Client: The target is the lysozyme inhibitor LprI N-terminal domain-containing protein from Acetobacteraceae: MKPVWVLFLAIYLLASPAGAQTIRTDYPACDLMAQHELVGTVGAEITDPQQAHIAERANILQADIGTARKARRISQRLADRLWRKVEDVRKNANTLKRNQAFLGAAERASYDRQLDSIAGTLCR

The starting nanobody, numbered sequentially along its chain, is: DVQLVESGGGVVQPGGSLRLSCVASGYTFRFFLAGWYRQAPGKEREKVAHIGYGGSTSYADSAKGRFTISRDESKNTVYLQMNSLRPEDTAAYYCRALLPGSPDYYWGQGTLVTVSS

Consultant: All structures and binding effects here are model predictions, not experimental findings.

Client: Binder Arg96, in CDR3, rests against target Asp26 and hydrogen-bonds to its backbone. What's the verdict on R96F?

Consultant: Unfavorable: predicted binding is far weaker, and the candidate has no reliable placement on the target. Phenylalanine offers neither a side-chain hydrogen bond nor a positive charge, so it probably suits this acidic spot poorly. The starting design remains the template.

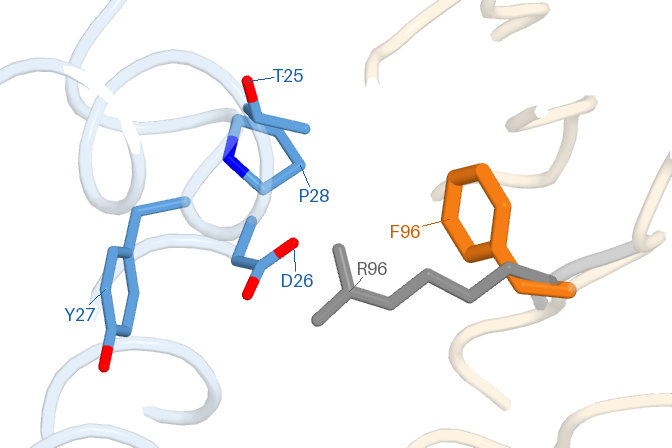
R96F on the template's pose near target Asp26 and Pro28, with the old side chain gray, the new one orange and target residues blue. In every panel, a dashed line is a polar contact in that particular model; the description keeps to bonds found in a majority of the models.

Client: Binder Leu98, also in CDR3, sits against target Ile60 and Ala63. How does L98Y rank against the template?

Consultant: The template is predicted to bind much more strongly, and the candidate's pose is uncertain. A large ring with a polar tip may fit badly on this small nonpolar patch of helix.

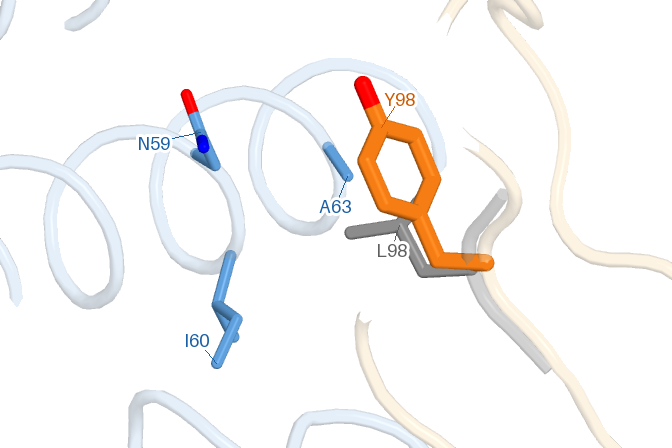
L98Y on the template's pose, beside target Asn59, Ile60 and Ala63.

Client: Binder Phe32, in CDR1, leans on target Asn59. Does F32Y impair binding when paired with L98T, at the Ile60 and Ala63 contact?

Consultant: Yes, severely in the prediction, with no dependable pose. Threonine may be too short and polar to replace leucine, but the added hydroxyl at 32 could also contribute.

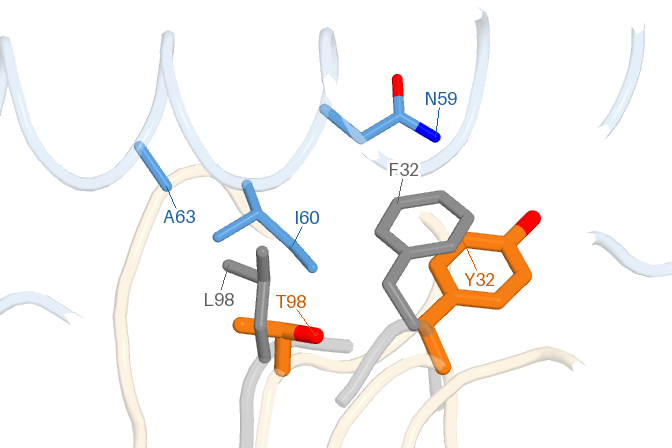
L98T and F32Y on the template's pose, near target Asn59, Ile60 and Ala63.

Client: Binder Ser56, in CDR2, touches target Leu38 and hydrogen-bonds to the Val39 backbone. Which way does binding move with S56T plus L98F, again replacing that leucine?

Consultant: Sharply downward in the model, which cannot place the candidate with confidence. Phenylalanine keeps position 98 nonpolar, so shape may matter there too, though S56T cannot be cleared.

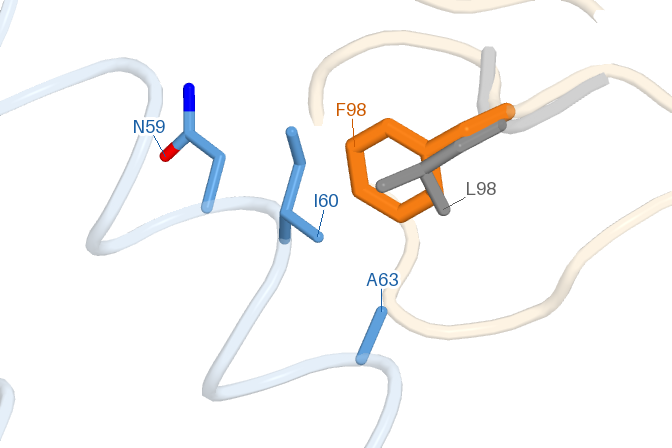
L98F on the template's pose, beside target Asn59, Ile60 and Ala63.

Client: Binder Gly54 grazes target Val39 and Thr41, and binder Ser58 grazes Ala34. Binder Tyr105 lies against target Pro28 and hydrogen-bonds to Asp64. What's the verdict on G54E, S58A and Y105F?

Consultant: Strongly unfavorable by prediction, and no clear pose emerges. Phenylalanine lacks the hydroxyl for bonding to Asp64, while glutamate brings negative charge toward an already acidic surface. Either could hurt, and the three changes can't be separated.

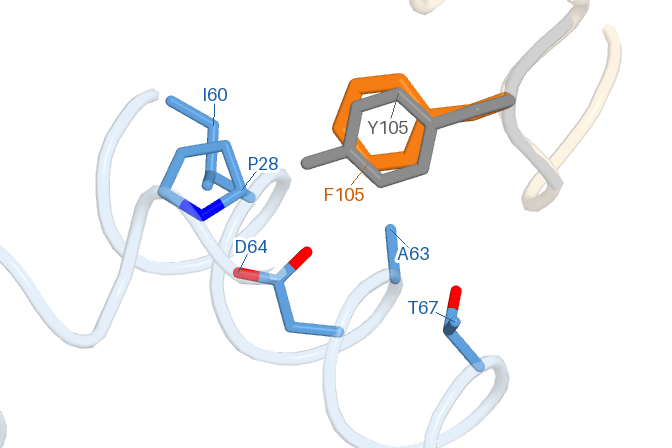
Y105F on the template's pose, near target Pro28, Ala63 and Asp64.

Client: Binder Gly52 only brushes target Glu56. How does G52R rank when combined with Y105W, at the Pro28 and Asp64 contact?

Consultant: The template's predicted binding is far stronger, and the candidate's placement is unresolved. Tryptophan may be unable to reproduce tyrosine's bond to Asp64, or arginine may be unsuited to position 52.

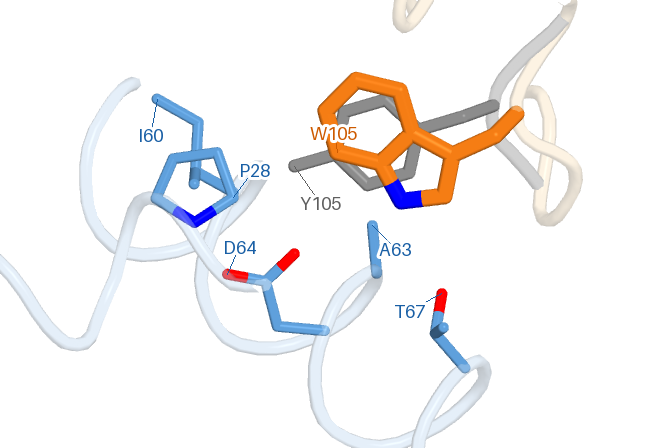
Y105W on the template's pose, near target Pro28, Asp64 and Thr67.

Client: Binder Asp104 forms a salt bridge with target Lys70. Does D104G, with Y105H at the neighboring tyrosine, impair binding?

Consultant: Yes, predicted binding is badly impaired, without a trustworthy pose. Glycine gives up the charge and loosens the loop, and histidine has less reach than tyrosine. Both plausibly weaken CDR3's hold on the helix.

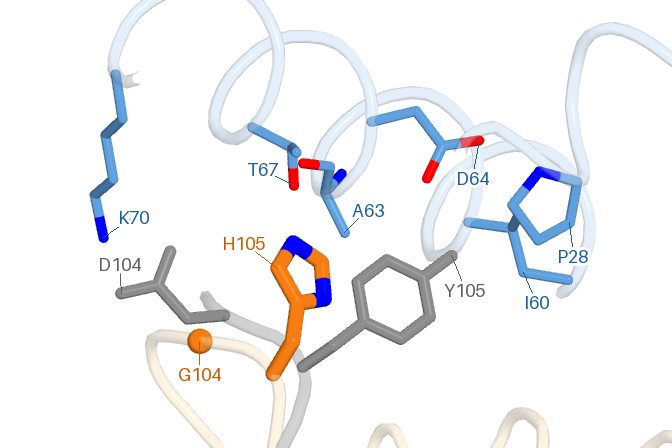
Y105H and D104G on the template's pose, near target Pro28, Asp64 and Lys70.

Client: Binder Arg30, in CDR1, makes only glancing contact with target Thr41. Which direction does R30Y take binding?

Consultant: Steeply downward in the prediction, with no settled pose. So light a contact doesn't explain that. Arginine might support the loop or supply useful positive charge.

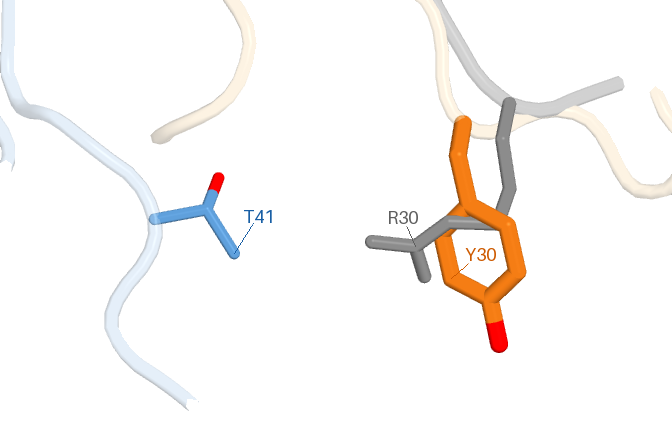
R30Y on the template's pose, near target Thr41.

Client: Binder Leu33 nestles against target Pro28 and Ile60, while binder Pro103 skims Ala63. What's the verdict on L33E with P103Y?

Consultant: Unfavorable: computed binding is much weaker and the pose is doubtful. A charge against two nonpolar side chains is likely costly, though losing proline could also reshape CDR3.

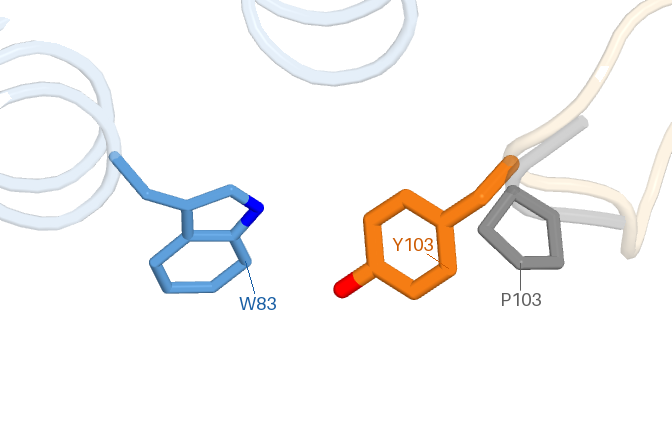
P103Y on the template's pose, with target Trp83.

Client: Binder Pro100, in CDR3, has no consistent contact with the target. How does P100R rank?

Consultant: The candidate appears stronger in the prediction and becomes the template. Arg100 makes no lasting contact either, the pose moves, and binder Ser56 loses its bond to the target's Val39 backbone. Contacts don't explain the gain; a freer loop or attraction to the acidic surface might.

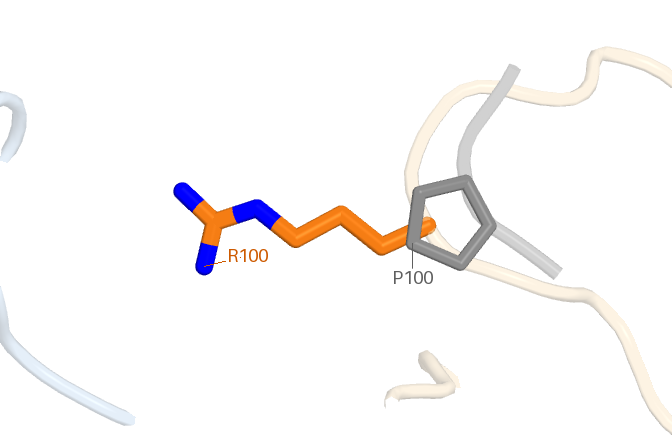
P100R, with no target residue close enough to be drawn.

Client: Binder Phe32 still rests on target Asn59. Does F32L impair binding?

Consultant: No, predicted binding is left essentially intact. Leucine keeps the Asn59 contact and also meets target Glu56, so the ring seems dispensable. With no clear gain, the template keeps Phe32.

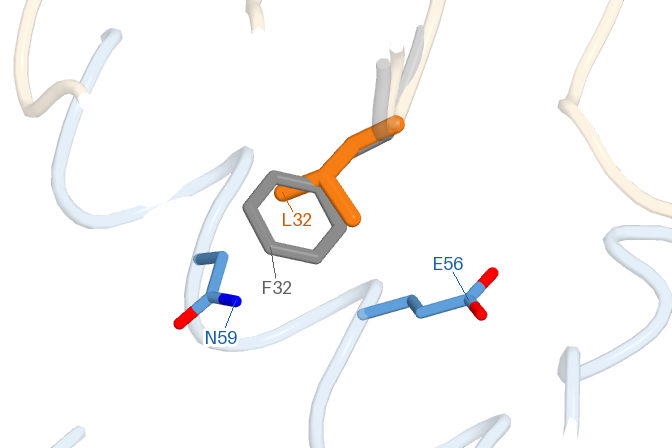
F32L beside target Glu56 and Asn59.

Client: In this template, binder Gly52 grazes target Leu38 and binder Tyr53 lies against Thr41. Which way does binding go with G52Y and Y53S, plus F32L at the Asn59 contact?

Consultant: Upward: predicted binding improves, and all three changes enter the template. Tyr52 covers target Ala34, Leu38 and Ile60 and hydrogen-bonds to Gln35. Leu32 meets Glu56 and Ile60, while Ser53 only skims Thr41 and Glu56. As the pose shifts, binder Arg100 gains a hydrogen bond to target Thr41, and binder Leu33 leaves Ile60. Since F32L alone looks neutral, the CDR2 pair is the likelier source, perhaps because tyrosine fills space that glycine left empty.

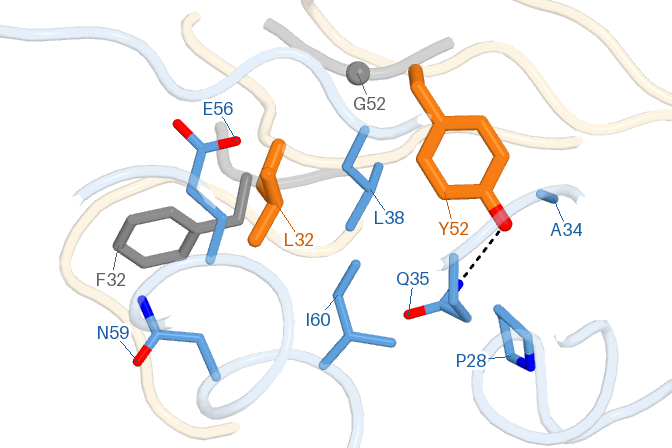
G52Y and F32L among target Ala34, Gln35, Leu38, Glu56 and Ile60.

Client: Binder Leu98 still contacts target Ile60 and Ala63. What's the verdict on L98I?

Consultant: Unfavorable, with far weaker predicted binding. Isoleucine touches the same two residues, but the pose shifts and the binder's framework Tyr37 loses its hydrogen bond to the target's Thr25 backbone. Branching closer to the main chain may change how the loop seats, which suggests that leucine's exact shape matters.

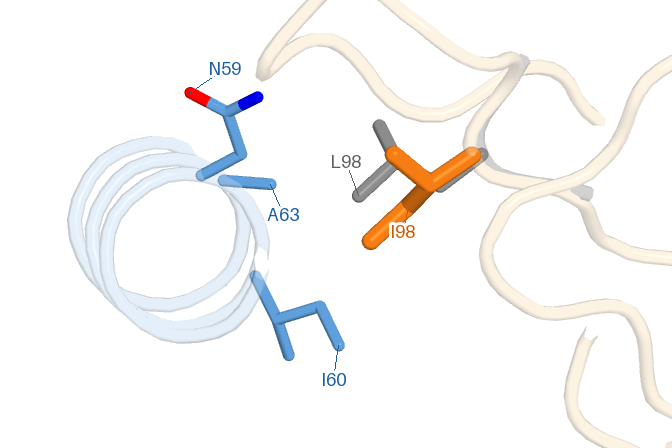
L98I beside target Asn59, Ile60 and Ala63.

Client: Binder Leu33 now leans on target Pro28, and binder Gly54 has no persistent contact. How does L33V with G54S rank?

Consultant: The candidate is predicted to bind more strongly and becomes the template. Val33 keeps the Pro28 contact, and Ser54 brushes target Glu37, Leu38 and Val39. The pose adjusts: binder Tyr37 bonds to the backbone of target Asp26 instead of Thr25, and binder Tyr52 gives up Gln35 and Ile60 but bonds to the Pro28 backbone. The smaller valine may allow closer seating, although neither change is isolated.

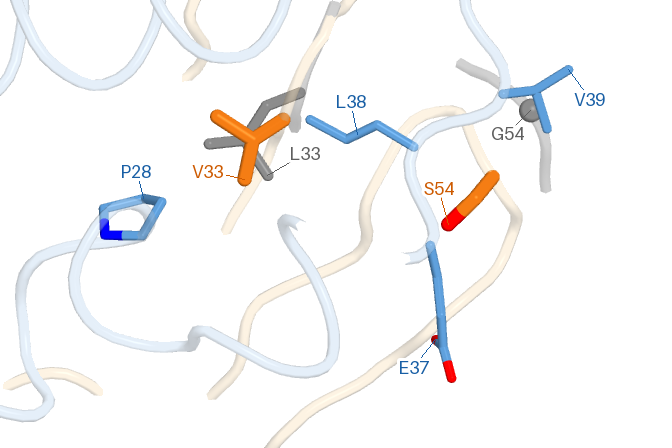
L33V and G54S near target Pro28, Glu37, Leu38 and Val39.

Client: Binder Leu32 touches target Glu56, Asn59 and Ile60, and binder Leu98 touches Ile60 and Ala63. Binder Arg100 now has a salt bridge to target Glu56 besides its Thr41 bond. Do L32P, L98S and R100E together impair binding?

Consultant: Yes, predicted binding is impaired. Pro32 keeps Glu56 and Ile60, but Ser98 loses steady contact. Glu100 still bonds to Thr41 but cannot pair with Glu56, and binder Asp104 loses its bridge to target Lys70. The lost nonpolar contact and charge pairs probably add up.

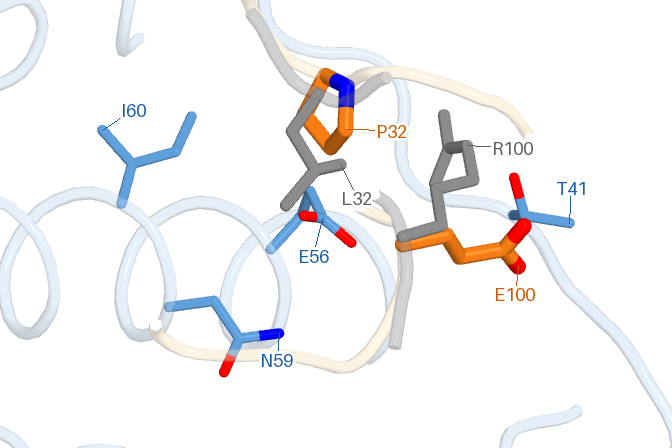
L32P and R100E near target Thr41, Glu56, Asn59 and Ile60.

Client: Binder Tyr52 covers target Pro28, Asp31, Ala34 and Leu38, bonding to Asp31 and the Pro28 backbone. Binder Arg96 now bonds to target Thr67, and binder Asp104 pairs with Lys70. Which way do Y52N, R96H and D104I move binding?

Consultant: Far downward in the model, with no credible pose. Asparagine lacks the ring's surface, histidine is shorter than arginine, and isoleucine cannot form a salt bridge. Any of these could be responsible.

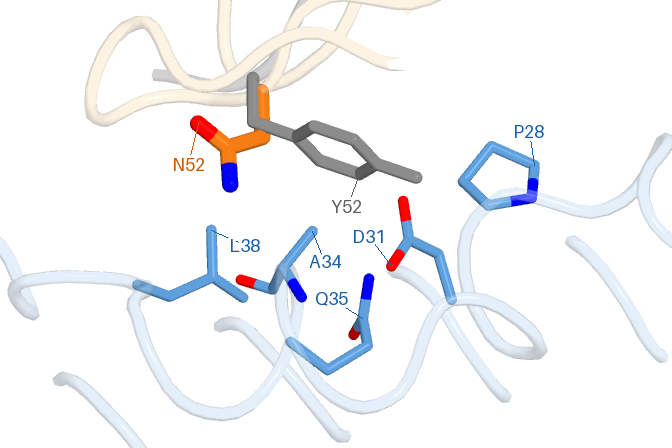
Y52N on the template's pose, near target Pro28, Asp31, Ala34 and Leu38.

Client: Consider binder Leu32 against target Glu56, Asn59 and Ile60, binder Val33 against Pro28, and binder Arg100 holding Thr41 and Glu56. What's the verdict on L32E, V33L and R100K?

Consultant: Unfavorable: binding is predicted to weaken. Glu32 hydrogen-bonds to Asn59 but puts its negative charge next to Glu56. Lys100 keeps the Thr41 bond without the salt bridge. Leu33 touches Pro28 and Ile60, while binder Tyr52 trades its Pro28 and Asp31 bonds for one to target Gln35. Repulsion and the displaced tyrosine may both contribute.

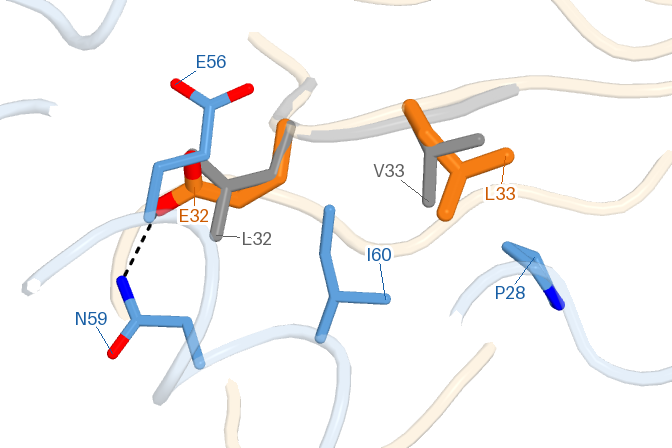
L32E and V33L near target Pro28, Glu56, Asn59 and Ile60, with the old binder laid onto the new pose.

Client: Binder Ser56 now hydrogen-bonds to target Glu37. How does S56H rank with L32R and V33W, at the Glu56 and Pro28 contacts?

Consultant: The template is predicted to bind far more strongly. Arg32 does form a salt bridge with Glu56, and Trp33 still touches Pro28, but His56 meets Glu37 without a hydrogen bond. The pose shifts, and binder Tyr52 again loses its Pro28 and Asp31 bonds. The added bulk may unseat it, outweighing the new charge pair.

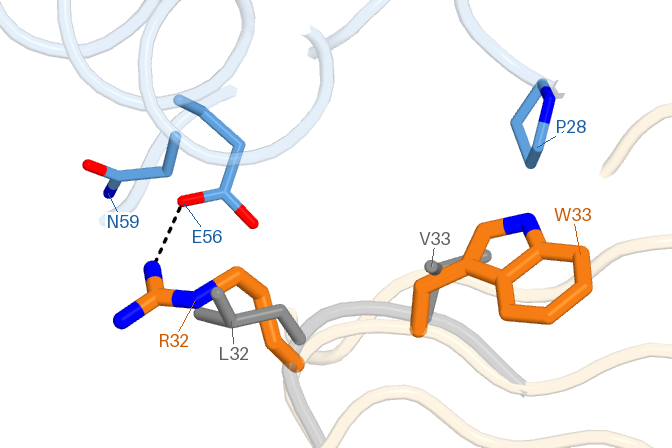
L32R and V33W near target Pro28, Glu56 and Asn59, with the old binder laid onto the new pose.

Client: Which design comes out best overall?

Consultant: The template carrying F32L, L33V, G52Y, Y53S, G54S and P100R. Its modelled interface is confident, and its predicted binding is far better than the starting design's.

Its sequence is: DVQLVESGGGVVQPGGSLRLSCVASGYTFRFLVAGWYRQAPGKEREKVAHIYSSGSTSYADSAKGRFTISRDESKNTVYLQMNSLRPEDTAAYYCRALLRGSPDYYWGQGTLVTVSS

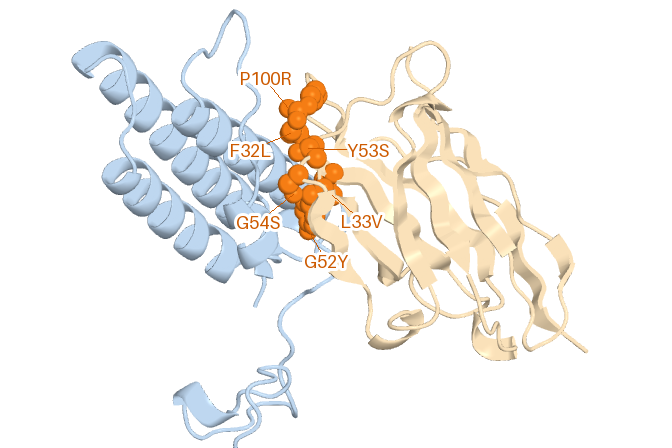
The final complex, with the target pale blue, the binder pale orange and side chains that differ from the start as orange spheres.

Client: What does this target want from a binder?

Consultant: The predictions favor nonpolar contacts of the right size around target Pro28, Ile60 and Ala63. That means leucine at binder position 98, a compact valine at 33, and leucine at 32, where phenylalanine seems comparable. Tyrosines at 52 and 105 combine ring contact on Pro28 with hydrogen bonds to target Asp31 and Asp64, respectively.

Around these, they favor polar partners: binder Arg100 for target Glu56 and Thr41, Arg96 for Thr67, Asp104 for Lys70, and Ser56 and Ser58 for Glu37 and Asp31. Framework Tyr37 and Lys47 hold the target backbone at Asp26 and Thr25.

They disfavor replacing binder Leu98, even with isoleucine, or putting aromatics in place of Arg30 or Arg96. With less certainty, because those changes come in groups, they also disfavor replacing Tyr105 or Asp104, adding negative charge near target Glu56, and putting bulk or charge at binder position 33.